# Fitting a minibinder to an NlpC/P60 peptidase

Our target is an NlpC/P60 family peptidase from Alphaproteobacteria, possibly a single domain of it: MAPTRAALVAEARGWIGTPYHHQASRRGAGCDCFGLVRGVWRAFYGPEPVAVPAYTKDWGDVTGVETMLDSARAHLVERAVSEREPGDVLVFRMRRGIAKHAGILTGEATFVHATERAVVAEVPLDPFWRGRIAAVFSFPGVE

And here is the 70-residue minibinder we start from: MKYTKEEFEIAYRLVKEGHKNGLAKKSLKVKGKFALSQWDKYKKAGKVKLSVDDFFDLFMAIDKELEKLN

Folding the sequences together gives this model.
């Protein structure tokens, strides 16, 4: 049975304080931005699908391949940005290049994400972040 | 989880060394920083093929077992 949006938000918030580590997905010990989404997936859907090839910090910048978006489209349900709801995955595109950052919407104007040299934190979805949303995805089967 | 004898021996040695330096009593955050930084080192050297998460899980399993012996 698919989780409620409240349950997804609670799980995402449970990762707050997890240190950043590239490719990791272990709540409290280390994760990167995609690792946060992977961890929330595991909490409700069990084992992750076969992993997309390992990504580097600069992978798509050199090749132009949207690896993060492709993975999200393969496993999650894409929604219009305007229809985003708490529990949805937000995928961001920074200044130049491909979409390389993600977080989980926790309220109308807040989301949780992992950033380098920091811990997982809940922050305002302010104009800077709103202007960089490249796509929005819901977890399968959520209301 | 599948791992090689060499991978087990690496993780085992790291836990033993960490315990000598007080790691057994440290928080998950501290254990994570140690284990994950060591994974970076050994992965780059080609000595570990485990994913970072599988290596961390192996490290923590050994950590828990060695703690029982104290």
């Amino acid at each position: 049975m698919a989780p409620t949006r409240a349950a997804l938000v609670a799980e995402a918030r449970g990762w707050i304080g997890t240190p950043y580590h590239h490719q990791a997905s272990r709540r409290g010990a280390g994760c990167d931005c995609f690792g946060l989404v992977r961890g929330v997936w595991r909490a409700f859907y069990g084992p992750e699908p076969v992993a997309v090839p390992a990504y580097t910090k600069d992978w798509g910048d050199v090749t132009g391949v949207e690896t993060m978006l492709d993975s999200a489209r393969a496993h999650l349900v894409e929604r219009a940005v305007s229809e985003r709801e708490p529990g949805d995955v937000l995928v961001f595109r920074m200044r130049r290049g491909i979409a390389k950052h993600a977080g989980i919407l926790t309220g109308e104007a807040t989301f949780v994400h992992a950033t380098e040299r920091a811990v997982v934190a809940e922050v305002p979805l302010d104009p800077f972040w709103r202007g960089r949303i490249a796509a929005v995805f819901s977890f399968p089967g959520v209301e | 989880m599948k791992y090689t004898k060499e991978e087990f021996e690496i993780a085992y040695r790291l836990v033993k060394e960490g315990h000598k330096n007080g790691l057994a009593k440290k928080s998950l955050k501290v254990k994570g920083k140690f284990a994950l930084s060591q994974w970076d080192k050994y992965k780059k050297a080609g000595k570990v093929k485990l994913s970072v998460d599988d290596f961390f899980d192996l490290f923590m399993a050994i950590d828990k077992e060695l703690e029982k012996l104290n």

The site is mostly loop, running from P19 to G30 of the target, with R38 joining in from a helix. Every structure we discuss is predicted, and every binding outcome is computed from those structures rather than measured.

The binder meets this loop with two helices. From helix 2, L28 rests against target G28 and A29, K29 against target P19, and L36 against target H21, to which D40 makes a hydrogen bond. From helix 3, V52 covers target Q23 and A24, F56 lies against target R26 and A29, and D53 and D57 form salt bridges with target R26. D53 also pairs with target R38.

We compare each mutant with the parent sequence, meaning the best design so far. All mutations are in the binder.

## 1. L28Y, G32M and S37L

With L28Y, G32M and S37L, the predicted complex seems far more loosely bound. In the parent sequence, L28 sits against target G28 and A29, while G32 and S37 only graze target A29 and H21, respectively. The mutant cannot be placed reliably. Crowding along helix 2 is plausible, but we cannot single out a mutation.

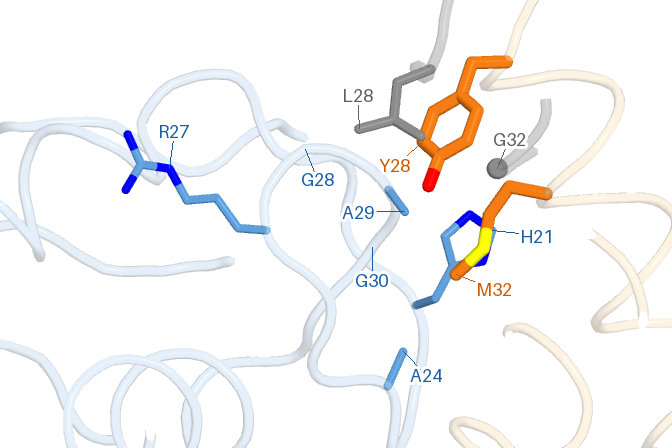
L28Y and G32M near target H21, A24 and R27 to G30, with old side chains gray, new ones orange and target residues blue. These views use one predicted model apiece and draw its polar contacts as dashes; only those that persist from model to model count as bonds in the text.

## 2. D40T

If we apply D40T to the binder, predicted binding goes down sharply. Aspartate makes a hydrogen bond to target H21, and with threonine no dependable binding mode emerges. Perhaps a neutral, branched side chain is a poor substitute for a carboxylate beside that histidine.

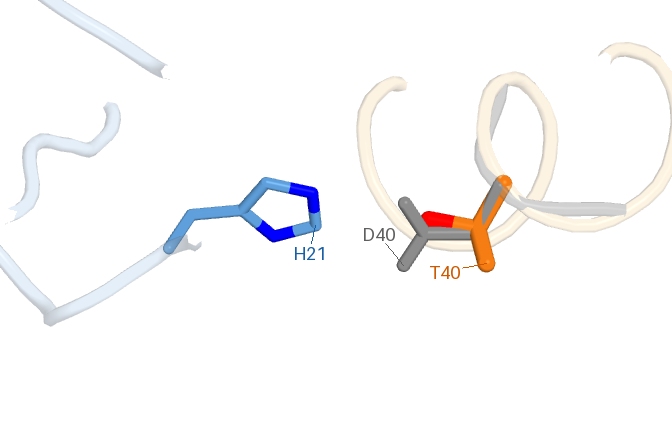
D40T beside target H21, with the mutant laid onto the parent's pose.

## 3. K33N

Owing to K33N, the modelled complex weakens. K33, on helix 2, only brushes target A29, yet asparagine leaves the binder's placement uncertain. So faint a contact does not explain the loss.

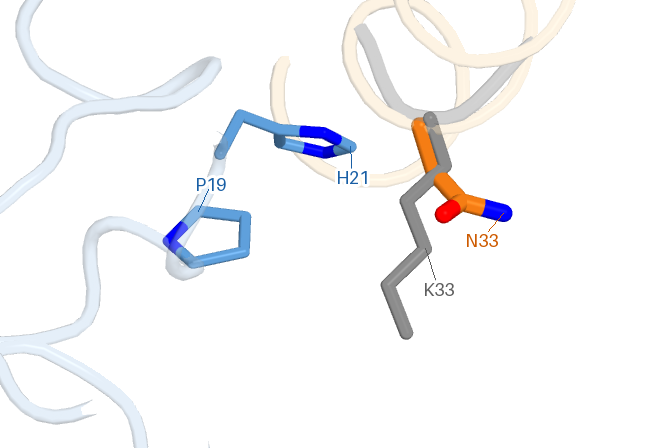
K33N, shown with target P19 and H21.

## 4. D40Y, V52F and D53I

According to the prediction, D40Y, V52F and D53I make the binder much worse at holding the target. Consider what D53 does in the parent sequence: it lies along target A24 to R26, hydrogen-bonds to the S25 backbone, and pairs with R26 and R38. Isoleucine can supply none of that polar chemistry. We also put large rings where the binder meets target H21, Q23 and A24, and without a trustworthy structure we cannot divide the blame.

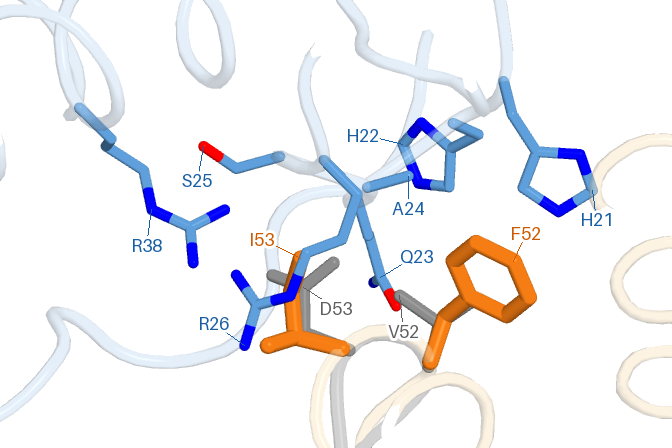
D53I and V52F laid onto the parent's pose, near target H21 to R26 and R38.

## 5. L28I

With L28I, the complex seems more tightly bound in the prediction. Leucine touches target G28 and A29, whereas isoleucine here settles against G28 alone, so added contact is not the explanation. Branching closer to the backbone may simply suit this glycine surface. We carry L28I forward.

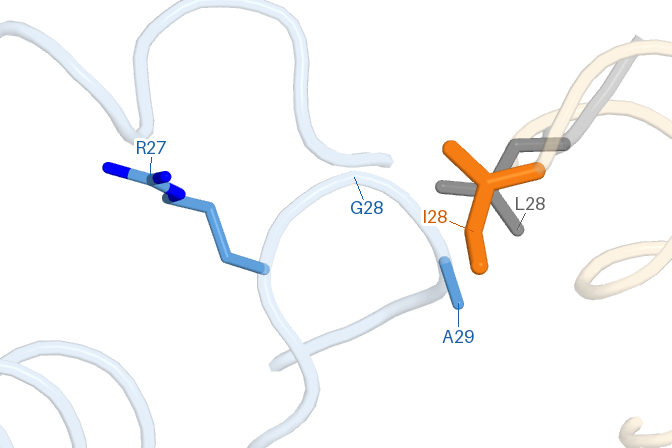
L28I next to target R27, G28 and A29.

## 6. L36P, D54E and D57E

Apply L36P, D54E and D57E, and binding is expected to fall steeply. L36 leans on target H21, D57 pairs with target R26, and D54 has no lasting partner on the target. The mutant finds no convincing position. Both glutamates preserve charge, so proline, which tends to disrupt helices, is the natural suspect, though it is not tested alone.

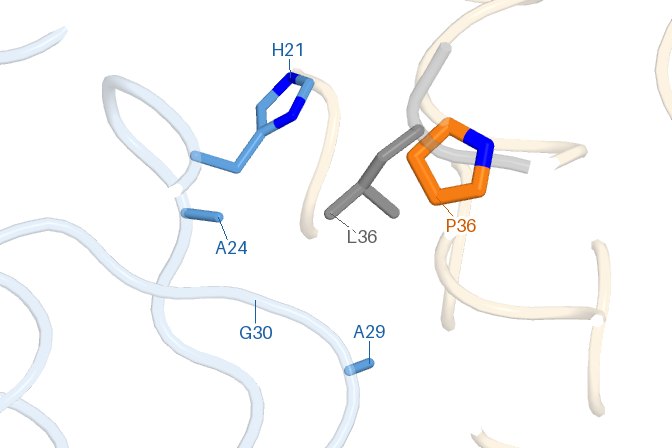
L36P superimposed on the parent's pose, with target H21, A24, A29 and G30.

## 7. G32Y

Owing to G32Y, the predicted complex weakens greatly. Binder G32 just skims target A29, and with tyrosine we lose any clear docking arrangement. A reasonable inference is that glycine lets helix 2 approach the loop closely, which also fits the earlier mutant containing G32M.

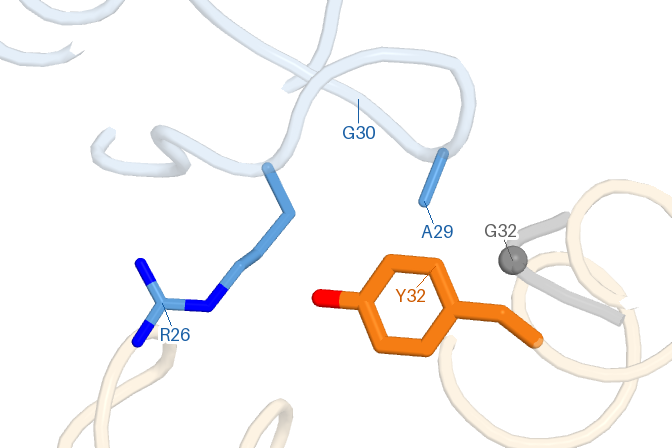
G32Y laid onto the parent's pose, near target R26, A29 and G30.

## 8. D40S

The prediction says D40S makes the binder far worse at holding the target. Yet serine keeps the hydrogen bond to target H21, and binder W39 even gains contact with that histidine. The contacts alone do not account for this. Aspartate may contribute something beyond a hydrogen bond, such as its charge.

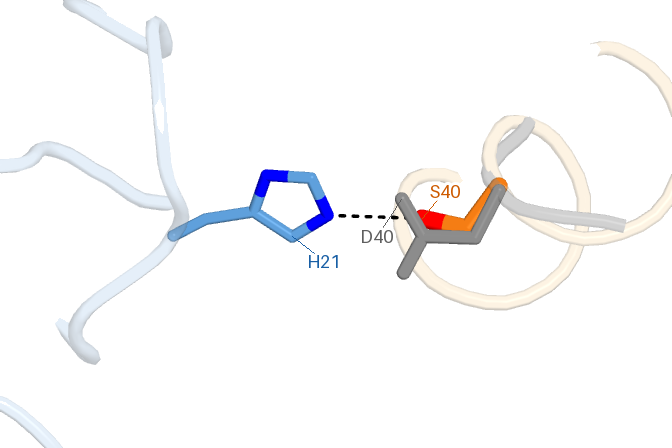
D40S beside target H21.

## 9. L36Y

With L36Y, the modelled complex seems much more loosely bound. Leucine rests on target H21, while the tyrosine mutant has no reliable placement. We have introduced both an aromatic ring and a polar hydroxyl, and this comparison cannot separate their effects.

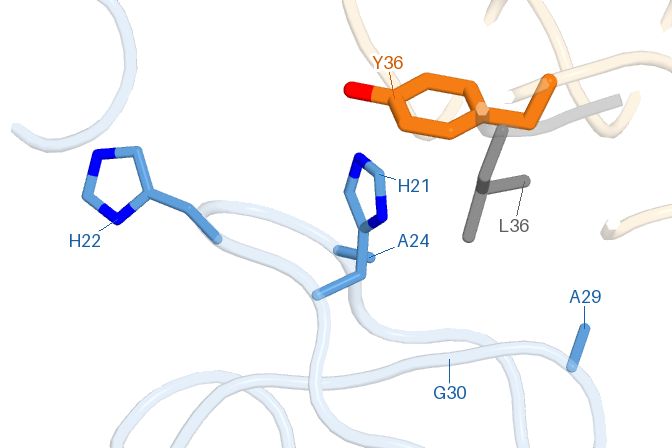
L36Y overlaid on the parent's pose, among target H21, H22, A24, A29 and G30.

## 10. D40E

If we make D40E, computed binding goes down a long way. Glutamate retains the charge of the aspartate that bonds to target H21, but it is one carbon longer, and the binding mode becomes uncertain. Taken with threonine and serine, this suggests that both reach and charge matter here.

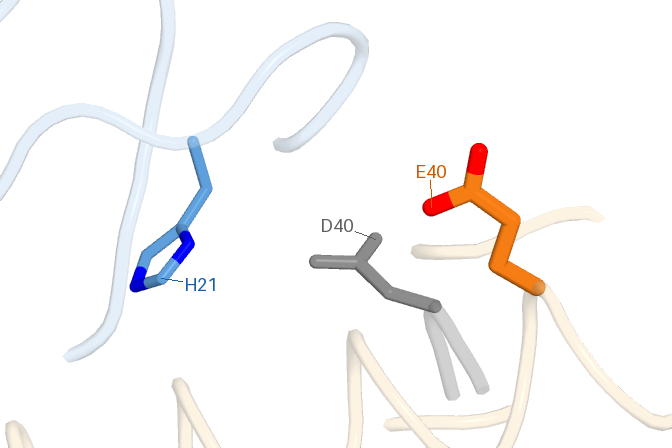
D40E, shown with target H21.

## 11. I28R, L36Y and V52T

Owing to I28R, L36Y and V52T, the complex is predicted to weaken substantially. Binder R28 lies against target G28 and A29 and hydrogen-bonds to the backbone of R27. Binder Y36 extends beyond target H21 to A24, A29 and G30. Meanwhile, T52 gives up valine's packing against target Q23 and A24, only grazing H21 and A24. Tyrosine is already unfavorable alone, so it may contribute, and extra contacts evidently guarantee nothing.

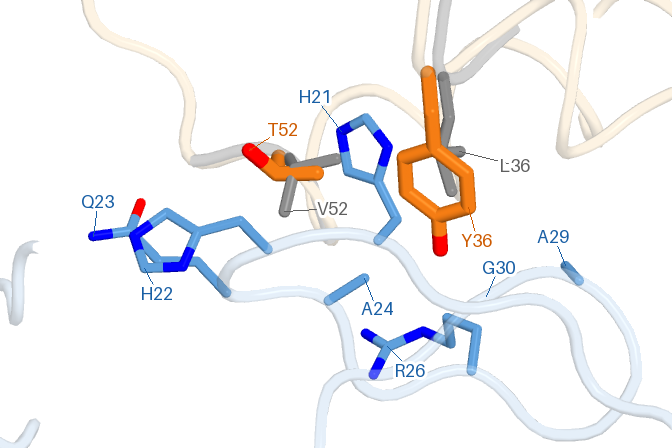
L36Y and V52T near target H21 to A24, R26, A29 and G30.

## 12. L36F

According to the prediction, L36F makes the binder better at holding the target. Phenylalanine keeps leucine's contact with target H21 and spreads across A24, A29 and G30, small residues that offer a flat ring a largely nonpolar surface. Tyrosine reaches the same patch in the previous mutant, so its trouble may be the hydroxyl, which is costly to bury without a partner. L36F joins the parent sequence.

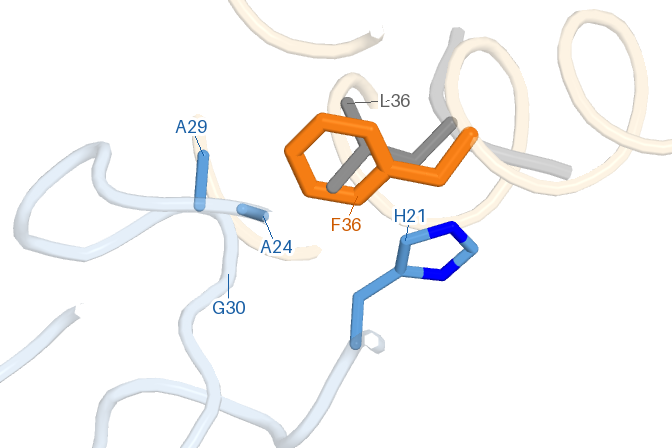
L36F among target H21, A24, A29 and G30.

## 13. D53Y

With D53Y, the computed complex seems far more loosely bound. We remove the carboxylate that pairs with target R26 and R38, at the residue that also bonds to the S25 backbone, and no credible arrangement remains. This time the position is changed alone, supporting the idea that it needs a compact acid.

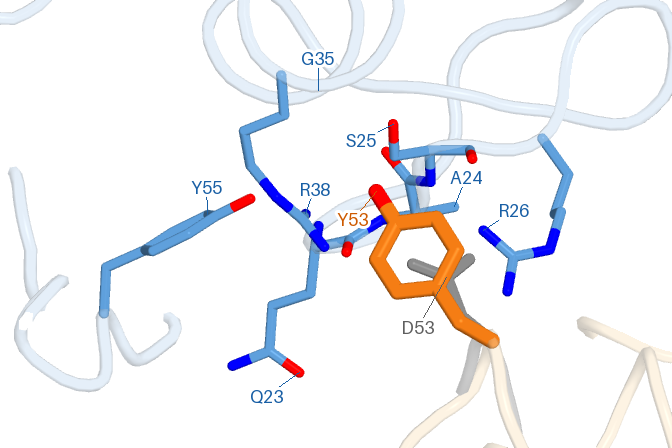
D53Y laid onto the parent's pose, with target residues including Q23 to R26 and R38.

## 14. K29N, F36W and W39H

If K29N, F36W and W39H are applied, predicted binding stays about flat. N29 still meets target P19, and W36 covers the same patch as phenylalanine. H39 loses tryptophan's faint touch on target H21 and Q23. Notice that binder D40 also loses its hydrogen bond to target H21, so that bond may be dispensable here, or gains and losses may cancel. We keep the parent sequence.

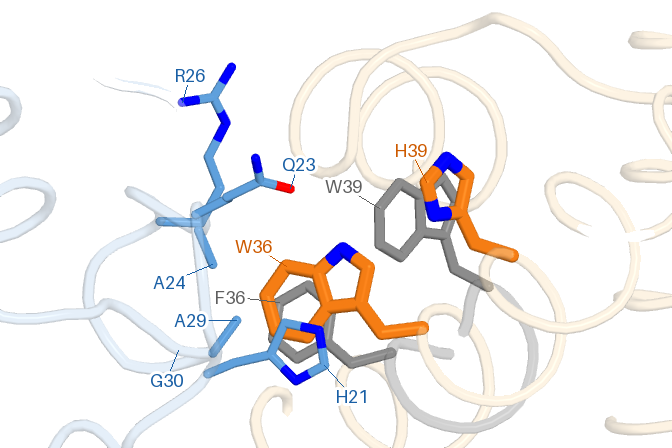
F36W and W39H near target H21, Q23, A24, R26, A29 and G30.

## 15. I28Y, F56A and D57Y

Owing to I28Y, F56A and D57Y, the modelled complex weakens severely. In the current parent sequence, I28 contacts target G28 and A29, F56 covers target R26 and A29, and D57 pairs with that same arginine. The mutant's position is unresolved. Taking both a ring and a charge away from target R26 probably hurts, although the added bulk at binder position 28 could too.

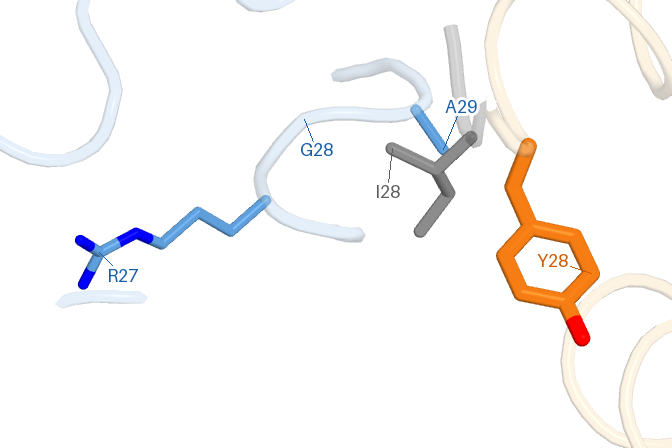
I28Y superimposed on the parent's pose, beside target R27, G28 and A29.

## 16. Y12K, W39R and A45K

Y12K, W39R and A45K are predicted to make the binder better at holding the target. Y12 is on helix 1, and the others are on helix 2. Only W39 even brushes the target, at H21 and Q23, and none of the replacements makes a persistent contact, so the contacts leave this gain unexplained. Added positive charge or a more polar surface might play a part. We carry all three forward.

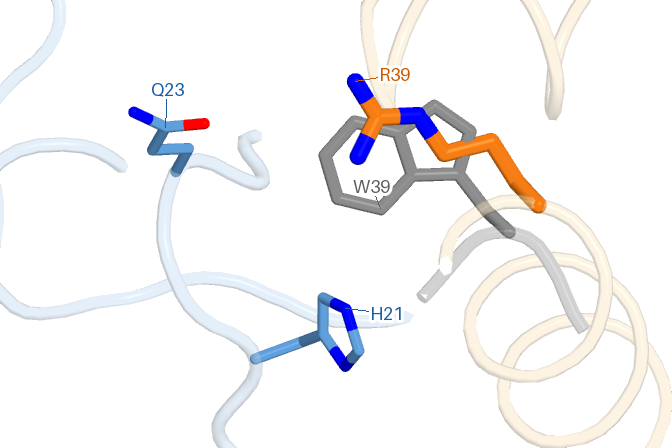
W39R, shown with target H21 and Q23.

## 17. V52N

With V52N, the predicted complex seems more loosely bound. Asparagine stays against target A24 and gains a hydrogen bond to the H22 backbone, but loses valine's contact with Q23. The new bond may not repay the lost packing and the cost of stripping water from an amide.

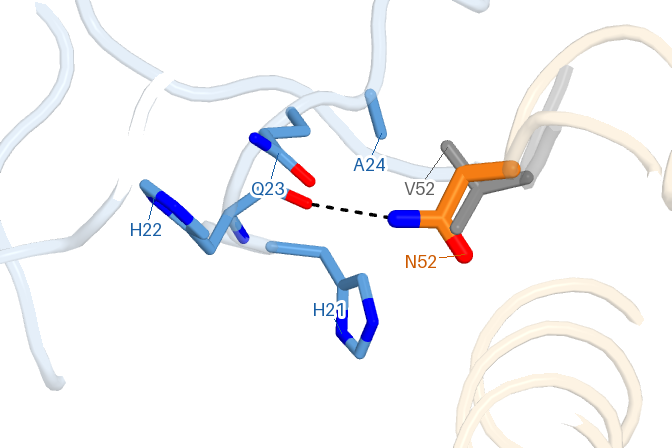
V52N next to target H21, H22, Q23 and A24.

## 18. S37G

If we apply S37G, binding is expected to stay roughly level. This helix 2 serine has no consistent contact with the target, and glycine only skims target H21. There seems to be little at stake, and the parent sequence keeps its serine.

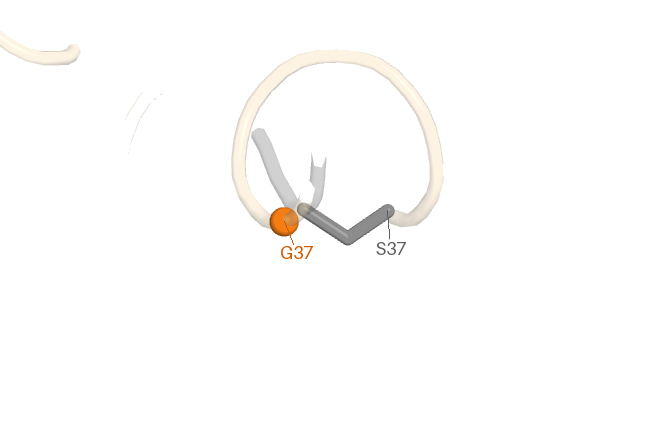
S37G, with no target residue near enough to be drawn.

## 19. F36H

After F36H, the modelled complex holds together about as well as before. Histidine retains contact with target H21, A29 and G30 but lets go of A24. Elsewhere, binder K33 now meets target P19, and binder V52 shifts from target Q23 to H21. These adjustments may compensate for the smaller ring. We keep phenylalanine.

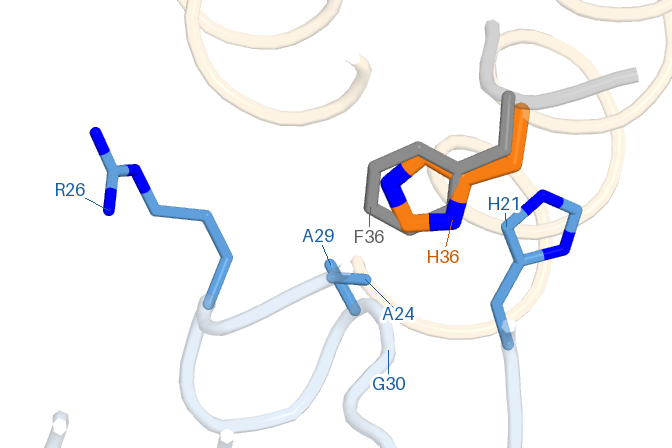
F36H among target H21, A24, R26, A29 and G30.

## What the target asks of a binder

The best design overall is mutant 16, which carries Y12K, L28I, L36F, W39R and A45K: MKYTKEEFEIAKRLVKEGHKNGLAKKSIKVKGKFAFSQRDKYKKKGKVKLSVDDFFDLFMAIDKELEKLN

Its predicted binding is far better than that of our starting design, and its interface is modelled with confidence.

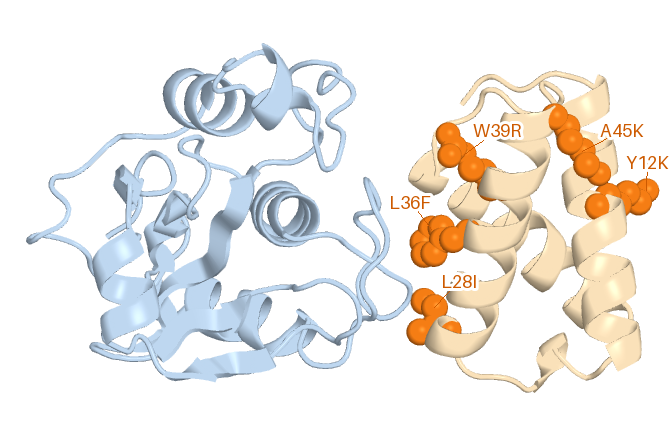
The whole final complex, with the target pale blue, the binder pale orange and the side chains that differ from the start as orange spheres.

So what do the predictions favor? On binder helix 2, they favor isoleucine at 28 against target G28 and A29, and phenylalanine at 36 across target H21, A24, A29 and G30. Histidine serves about equally at 36, as does tryptophan alongside other mutations. Opposite target H21, aspartate at 40 beats every replacement tried. Binder K29 rests on target P19, and lysine is preferred to asparagine at 33.

On helix 3, they favor nonpolar valine at 52 against target Q23 and A24, and aspartate at 53 to engage target S25, R26 and R38. Binder F56 and D57 give target R26 a ring to lie against and a further negative charge, although neither is tested alone.

The predictions argue against bulk at binder position 32, tyrosine and probably proline at 36, polar replacements at 52, and giving up the aspartates at 40 and 53. Above all, they favor snug packing along this loop with short acids beside its histidine and arginines, and an extra contact does not reliably make up for disturbing that fit.